Mutations in a nanobody against a clostridial carboxymuconolactone decarboxylase-like protein

The target is a carboxymuconolactone decarboxylase-like domain-containing protein from Clostridia.

Target sequence: MDFKEMMENFKKENGEIPKPLELLGQLDESLVVNHMTDMMFTYSKEAIPQKYKVLIALSAAIALGSQPCILNYTMRAKMAGASVQEIMEAFAIAKFSKAGTTLSSSLPALEWLVNNK

Starting nanobody, numbered sequentially along the chain: QVQLVESGGGLVQPGGSLRLSCAASGSNFRFSFNGWYRQAPGKQRELVAHITSFGIARYADSVKGRFTISRDNAKNTVYLQMNSLKPEDTAVYYCNEMELKGGKGPPWVFLIEKSWGQGTQVTVSS

The two are predicted to dock like this:
């Protein structure tokens, strides 16, 4: 299948092409093809139903601080049947995980303070 | 409505070959991603082979070098050529199709919709 044909079909089915994929495709089509291929293989795994895969991705996006991904995965979670309560629990888990990282990352500063009162 | 019909299963001796076919209808086949899965009695269904609309194939380690997945866009059909069959390959084989399903919202907001066939039995036995 022609890469240009694939992108036109994506635009037809979804209205527009996400800007990062469009620009990456102009520079290196193989990176877009590999990205889409990896996405489909990821969703071919069956141990975790799609709703929970999307909630995991949402939590990862929150921890990484990516606003576009947070919005994207929130919408996809709703489409996949996640309740507002389930989405808020994913948010709470990500928030707490990030808080834990903040504590551990601060350890050298906390140790210095204890030793230099 | 996507419909998938498997054929080509049967009984074969160890070391033999079979070719499974999966005919698709009611889908945008040219742009879909397809796979073959199998389920042995008492086990979870597992991925055997997967092929993208670009023709890029991936295989489970247990079948690499023995099985080949391919697709024919003119016939809306996916094939699984199974060579050097072993008793461990005995299972019900299901074909599947994955399509991006957008909703109301930005174009990057979509789900993966999976459709499944009813399965075809493959038995490898003396």
């Amino acid at each position: 299948m022609d890469f240009k044909e694939m992108m036109e079909n994506f635009k037809k089915e979804n209205g527009e092409i996400p800007k990062p994929l469009e620009l990456l495709g102009q520079l290196d089509e193989s990176l877009v093809v590999n990205h889409m291929t990896d996405m489909m293989f990821t969703y071919s795994k069956e141990a975790i139903p799609q709703k929970y895969k999307v909630l995991i991705a949402l939590s990862a996006a929150i921890a990484l601080g990516s606003q576009p991904c947070i919005l994207n995965y929130t919408m996809r979670a709703k489409m996949a049947g996640a309740s507002v309560q389930e989405i808020m629990e994913a948010f709470a888990i990500a928030k707490f995980s990030k808080a834990g990282t903040t504590l551990s990352s601060s350890l050298p500063a906390l140790e210095w303070l204890v030793n230099n009162k | 409505q996507v419909q998938l019909v498997e054929s080509g299963g049967g009984l074969v001796q160890p070391g033999g070959s079979l070719r499974l076919s999966c005919a698709a209808s009611g889908s945008n086949f040219r742009f879909s991603f397809n796979g073959w899965y199998r389920q042995a009695p008492g086990k979870q269904r597992e991925l055997v082979a997967h092929i993208t609309s670009f023709g890029i194939a991936r295989y489970a380690d247990s079948v690499k070098g023995r099985f080949t997945i391919s697709r024919d866009n003119a016939k809306n059909t996916v094939y699984l050529q199974m060579n050097s069959l072993k008793p461990e390959d005995t299972a019900v084989y299901y074909c599947n199709e994955m399509e991006l399903k957008g909703g109301k919202g930005p174009p990057w907001v979509f789900l993966i919709e999976k459709s499944w066939g009813q399965g075809t039995q493959v038995t490898v036995s003396s």

All structures and effects on binding described here are computed predictions, not experimental measurements.

Design 1. With Glu99Lys, computed binding goes up. The original glutamate in CDR3 has no stable contact with the target, and the lysine only grazes target Met40. The charge reversal may matter, but the contacts do not explain the gain. This design becomes the running best.

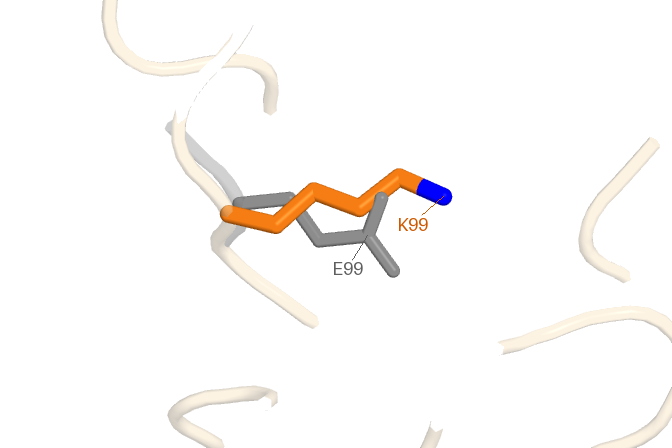
Glu99Lys, with no target residue near enough to draw; close-ups show the old side chain in gray, the new one in orange and target residues in blue. Each close-up shows one of several predicted models, with close polar atoms joined by dashes; only those that persist from model to model count as bonds in the text.

Design 2. Thr52His+Trp108Ser+Leu111Tyr sends computed binding sharply down. In the running best, CDR2 Thr52 rests against target Thr37, while in CDR3, Trp108 meets target Pro18 and Asn72, and Leu111 lies among target Gln50, Arg76, Met79 and Ala80. The mutant cannot be placed reliably on the target. Lost aromatic surface or crowding by the larger side chains could be responsible, and the mutations are dropped.

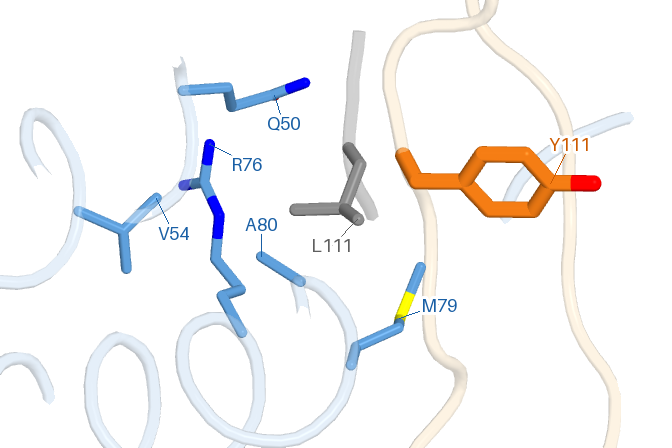
Leu111Tyr, overlaid on the earlier design's pose, with target Gln50, Val54, Arg76, Met79 and Ala80.

Design 3. Computed binding goes up with Met98Gln. The CDR3 methionine lies against target Met40 and Ser44, whereas glutamine donates or accepts a hydrogen bond at Ser44. Binder Lys114 also gains contact with that serine, including a backbone hydrogen bond, and binder Ile56 reaches target Thr37. An amide plausibly suits the serine hydroxyl better than a thioether does. Gln98 is carried forward.

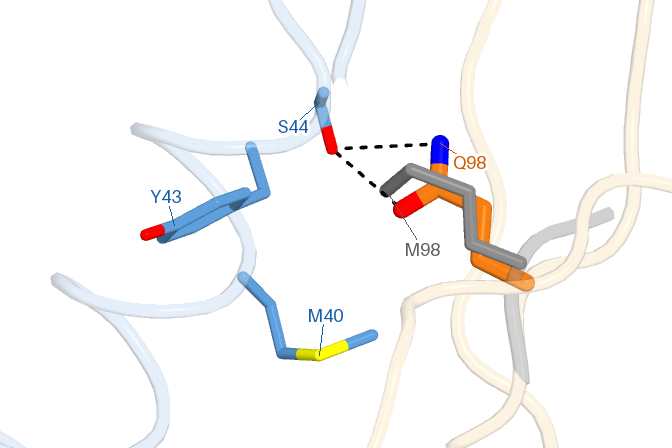
Met98Gln beside target Met40, Tyr43 and Ser44.

Design 4. Phe31Leu+Ile56Leu+Leu111Thr takes computed binding far down, leaving no dependable model of the complex. CDR1 Phe31 normally covers target Met1, Glu5, Met6 and Asn9, and CDR2 Ile56 touches target Thr37. Shrinking both Phe31 and Leu111 probably removes useful nonpolar surface, although the individual effects cannot be separated. The running best is unchanged.

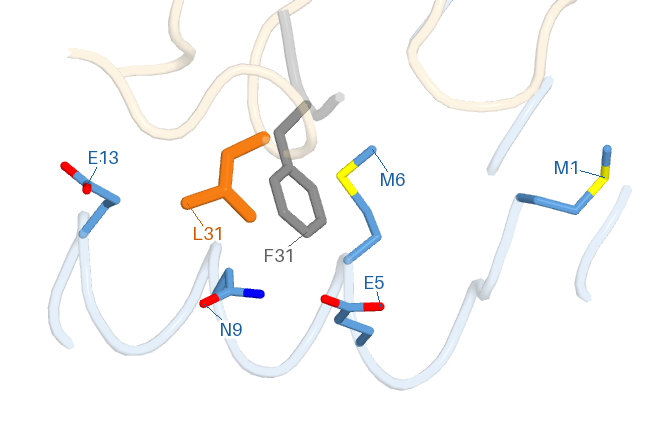
Phe31Leu with target Met1, Glu5, Met6, Asn9 and Glu13.

Design 5. Under Leu100Arg, computed binding goes down. The CDR3 leucine contacts a hydrophobic patch formed by target Phe10, Met39 and Met40, of which arginine retains only Phe10. Binder Gln98 gains backbone hydrogen bonds to target Met40 and Ser44, but binder Trp108 loses its backbone hydrogen bond to target Asn72. A long, charged side chain seems poorly matched to this patch, and leucine stays.

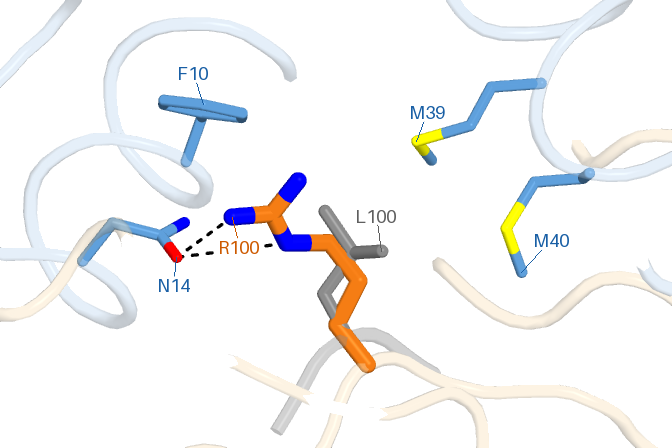
Leu100Arg near target Phe10, Asn14, Met39 and Met40.

Design 6. For Arg58Tyr+Pro107Val+Phe110Ile, computed binding goes down steeply. CDR2 Arg58 forms a salt bridge with target Asp38 and touches Thr37 and Phe41. In CDR3, Pro107 adjoins target Glu16, and Phe110 sits against target Met39 and Arg76. The mutant, whose position on the target is uncertain, gives up a charge pair, a backbone constraint and an aromatic ring together. Any of these could matter, and none of the mutations is kept.

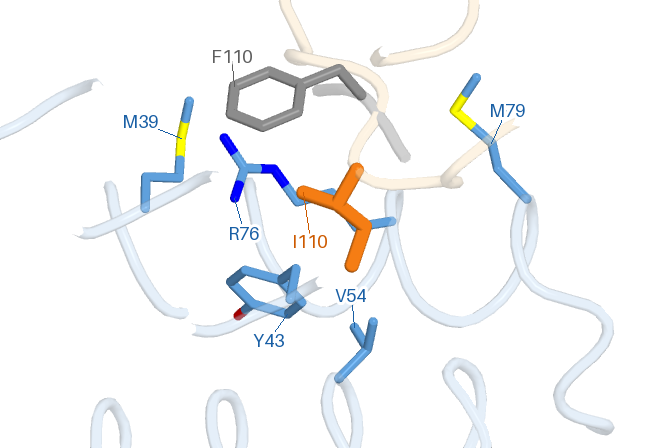
Phe110Ile with target Met39, Tyr43, Val54, Arg76 and Met79.

Design 7. Phe54Val+Leu111Phe brings computed binding down by a wide margin, and no trustworthy binding mode emerges. CDR2 Phe54 ordinarily engages target Met1, Phe3, Met6 and Val33. Valine may be too short for that hydrophobic cluster, or phenylalanine may fit poorly where Leu111 meets target Met79 and Ala80. Both original residues remain.

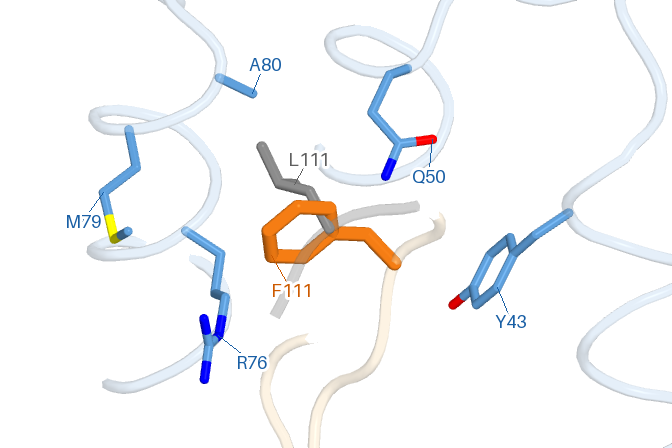
Leu111Phe among target Tyr43, Gln50, Arg76, Met79 and Ala80.

Design 8. Phe31Trp+Phe33Asn leaves computed binding about level. In CDR1, Trp31 preserves the contacts with target Met1, Glu5 and Asn9, and Asn33 preserves the one with target Met40, but both lose target Met6. Binder Lys104 newly touches target Gly15. The larger ring at position 31 appears to be accommodated, but the pair offers no advantage and is not adopted.

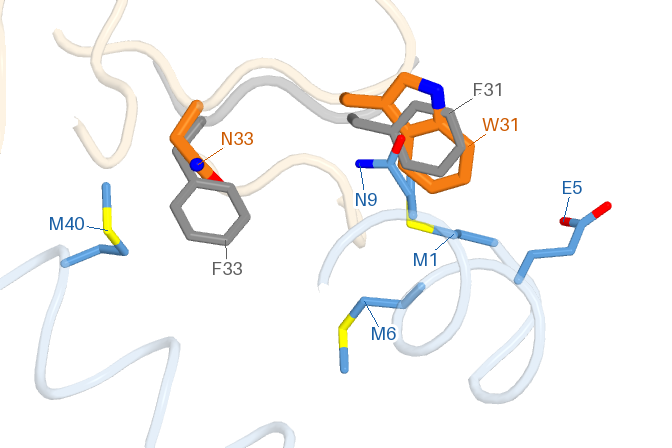
Phe31Trp+Phe33Asn with target Met1, Glu5, Met6, Asn9 and Met40.

Design 9. With Ile112Tyr, computed binding goes far down. The CDR3 isoleucine nestles against target Met40 and Tyr43 and makes a backbone hydrogen bond to target Gln50. This mutation alone is enough to make the modelled complex unreliable, suggesting that the site needs a compact hydrophobic side chain and cannot take a long phenolic one. Isoleucine is retained.

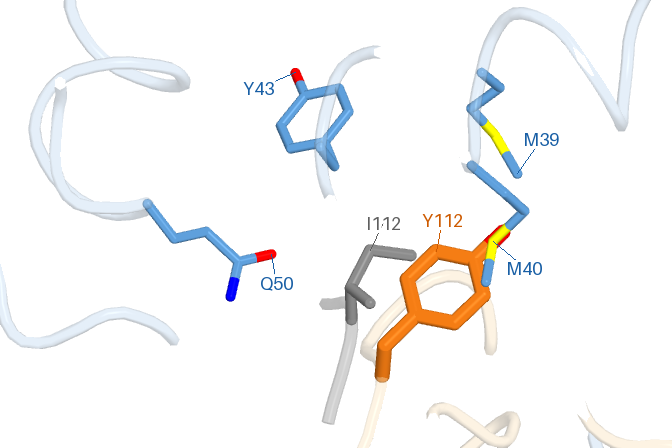
Ile112Tyr, superimposed on the earlier design's pose, with target Met39, Met40, Tyr43 and Gln50.

Design 10. Lys101Arg+Gly103Arg+Trp108Phe moves computed binding up. CDR3 positions 101 and 103 only brush target Met79, both before and after. Trp108 lies against target Pro18, whereas Phe108 contacts target Phe10, Asn14 and Glu16, keeping the backbone hydrogen bond to Asn72 but not the one to Arg76. Binder Lys104 gains target Asn14 and Gly15, while binder Phe31 loses target Met6. The smaller ring may seat the loop better, though its contribution is not isolated. All three mutations enter the running best.

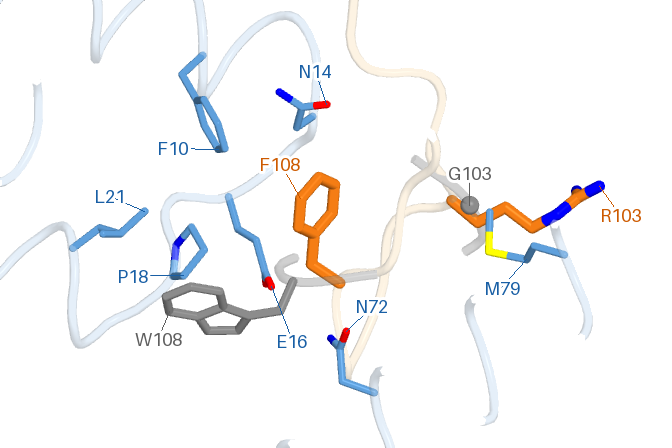
Trp108Phe and Gly103Arg with target Phe10, Asn14, Glu16, Pro18, Leu21, Asn72 and Met79.

Design 11. Computed binding goes down with Ile56Pro+Gly102Asn+Phe108Gln. Binder Pro56 adds target Val33 to the existing Thr37 contact, and binder Asn102 gains a backbone hydrogen bond to target Asn14. Gln108, however, exchanges target Phe10, Asn14 and Glu16 for Pro18, and binder Ser53 and Phe54 both lose target Met1. Losing the aromatic ring or disturbing CDR2 may outweigh the new contacts. The running best stands.

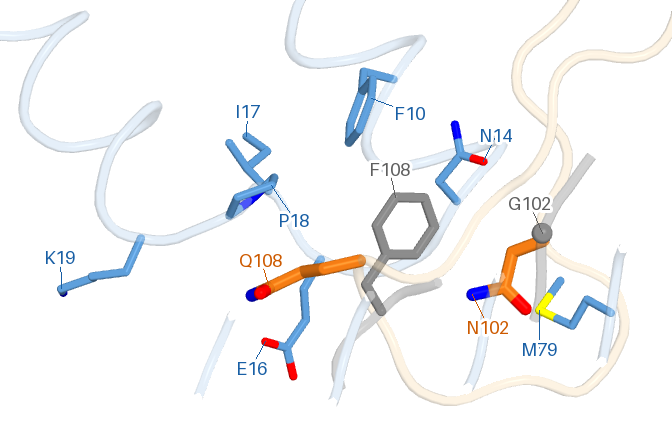
Phe108Gln and Gly102Asn with target Phe10, Asn14, Glu16, Ile17, Pro18, Lys19 and Met79.

Design 12. Ser53Pro+Leu100Val pushes computed binding up. In CDR2, serine touches target Met1, and proline extends this to Met6. Val100 keeps the contact with target Phe10, by now the leucine's only partner. In CDR1, Asn28 gains a hydrogen bond to target Glu13, Arg30 reaches target Met1, and Phe31 recovers target Met6. Proline may steady its loop against these methionines while valine keeps position 100 nonpolar, but neither can be credited alone. Both are carried forward.

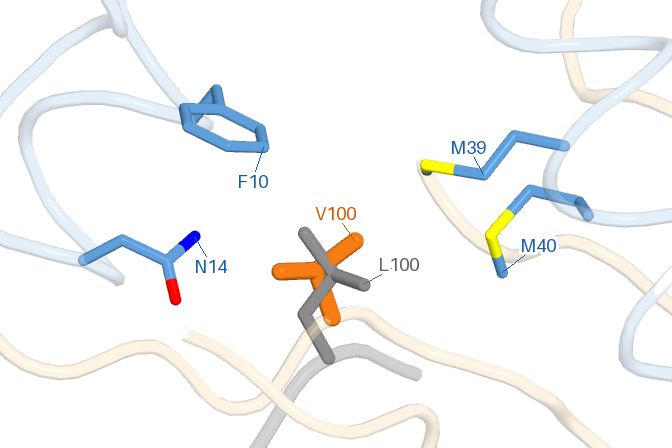
Leu100Val near target Phe10, Asn14, Met39 and Met40.

Design 13. Phe33Ile drives computed binding sharply down. The CDR1 phenylalanine bridges target Met6 and Met40, whereas isoleucine contacts Met40 and Phe41. Binder His50 gains a hydrogen bond to target Ser44, but binder Asn28 loses its bond to target Glu13, and framework Arg45 loses its salt bridge with target Glu46. Such scattered changes suggest that the branched side chain shifts the whole nanobody. The mutation is discarded.

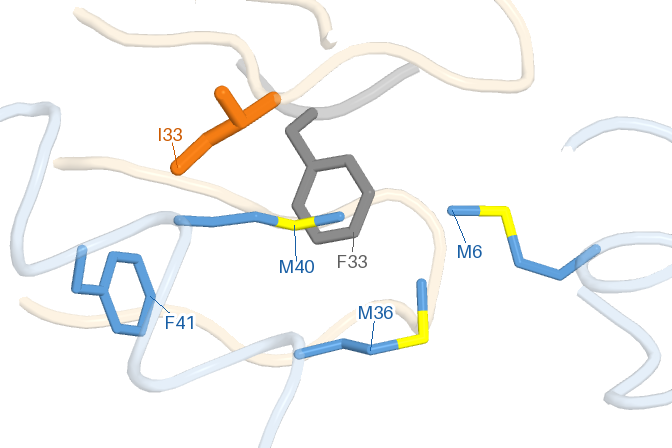
Phe33Ile with target Met6, Met36, Met40 and Phe41.

Design 14. After Phe33Asn, computed binding is essentially unchanged. Asparagine keeps target Met40 and loses Met6, as in design 8. Neither the ring nor the Met6 contact therefore seems essential here, and the isoleucine penalty more likely reflects branching next to the backbone. The running best keeps Phe33.

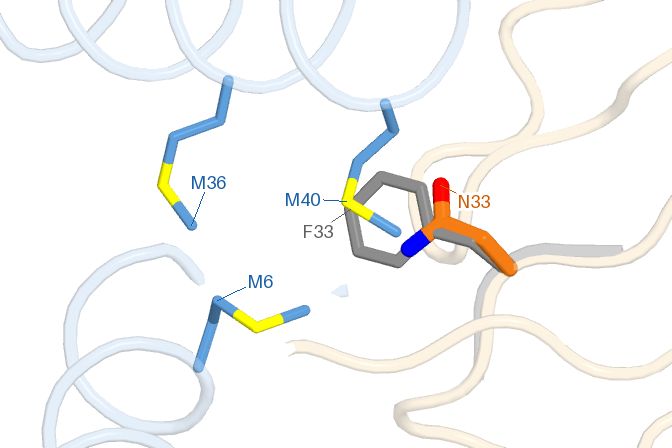
Phe33Asn with target Met6, Met36 and Met40.

Design 15. On introducing Phe31Arg+Arg58His+Gly102Asn, computed binding goes down heavily, and the complex cannot be modelled with confidence. The mutations put a charge where binder Phe31 covers target Met1 and Met6, remove the arginine paired with target Asp38, and replace a flexible glycine whose backbone bonds to target Asn14. Their shares of the loss are unresolved, and none is retained.

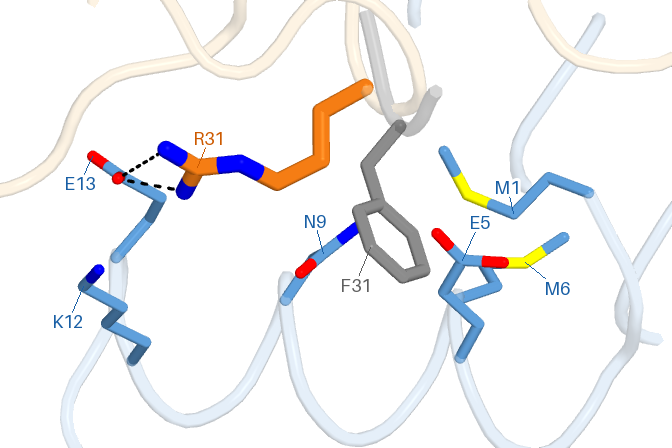
Phe31Arg with target Met1, Glu5, Met6, Asn9, Lys12 and Glu13.

The best overall is design 12, which carries Ser53Pro+Met98Gln+Glu99Lys+Leu100Val+Lys101Arg+Gly103Arg+Trp108Phe. Its computed binding is far above that of the starting nanobody, and its interface is predicted with confidence.

Final sequence: QVQLVESGGGLVQPGGSLRLSCAASGSNFRFSFNGWYRQAPGKQRELVAHITPFGIARYADSVKGRFTISRDNAKNTVYLQMNSLKPEDTAVYYCNEQKVRGRKGPPFVFLIEKSWGQGTQVTVSS

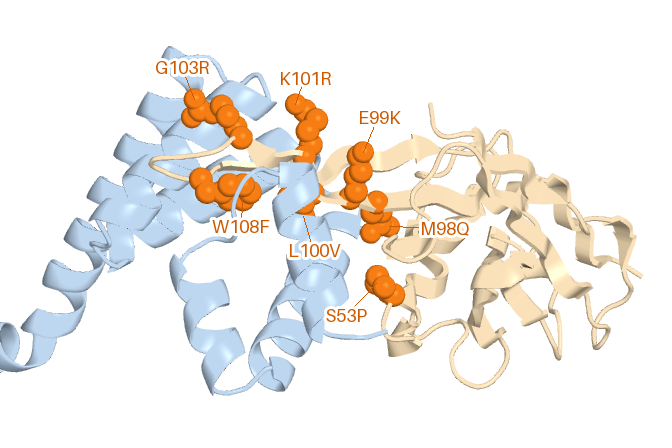
The final complex, with the target in pale blue, the binder in pale orange and side chains that differ from the start as orange spheres.

The predictions favor a hydrophobic CDR3 stretch, with Phe108 against target Phe10 and Pro18, Phe110 against target Met39 and Arg76, Leu111 beside target Met79 and Ala80, and compact Ile112 against target Met40 and Tyr43. Backbone hydrogen bonds to target Asn72, Arg76 and Gln50 secure this stretch. Aromatic residues at binder positions 31 and 54, together with Pro53, cover target Met1 and Met6. Polar partners complete the interface: Gln98 at target Ser44, Arg58 at target Asp38, Arg30 at target Glu5, and Arg45 and Lys114 at target Glu46. Binder position 100 appears to prefer an aliphatic side chain, while position 33 accepts phenylalanine or asparagine. The clearest substitutions to avoid are Ile33, Arg100 and Tyr112. Replacing Phe54, Arg58, Phe110 or Leu111, or removing the ring at position 31 or 108, also looks risky, although that evidence comes only from combined mutations.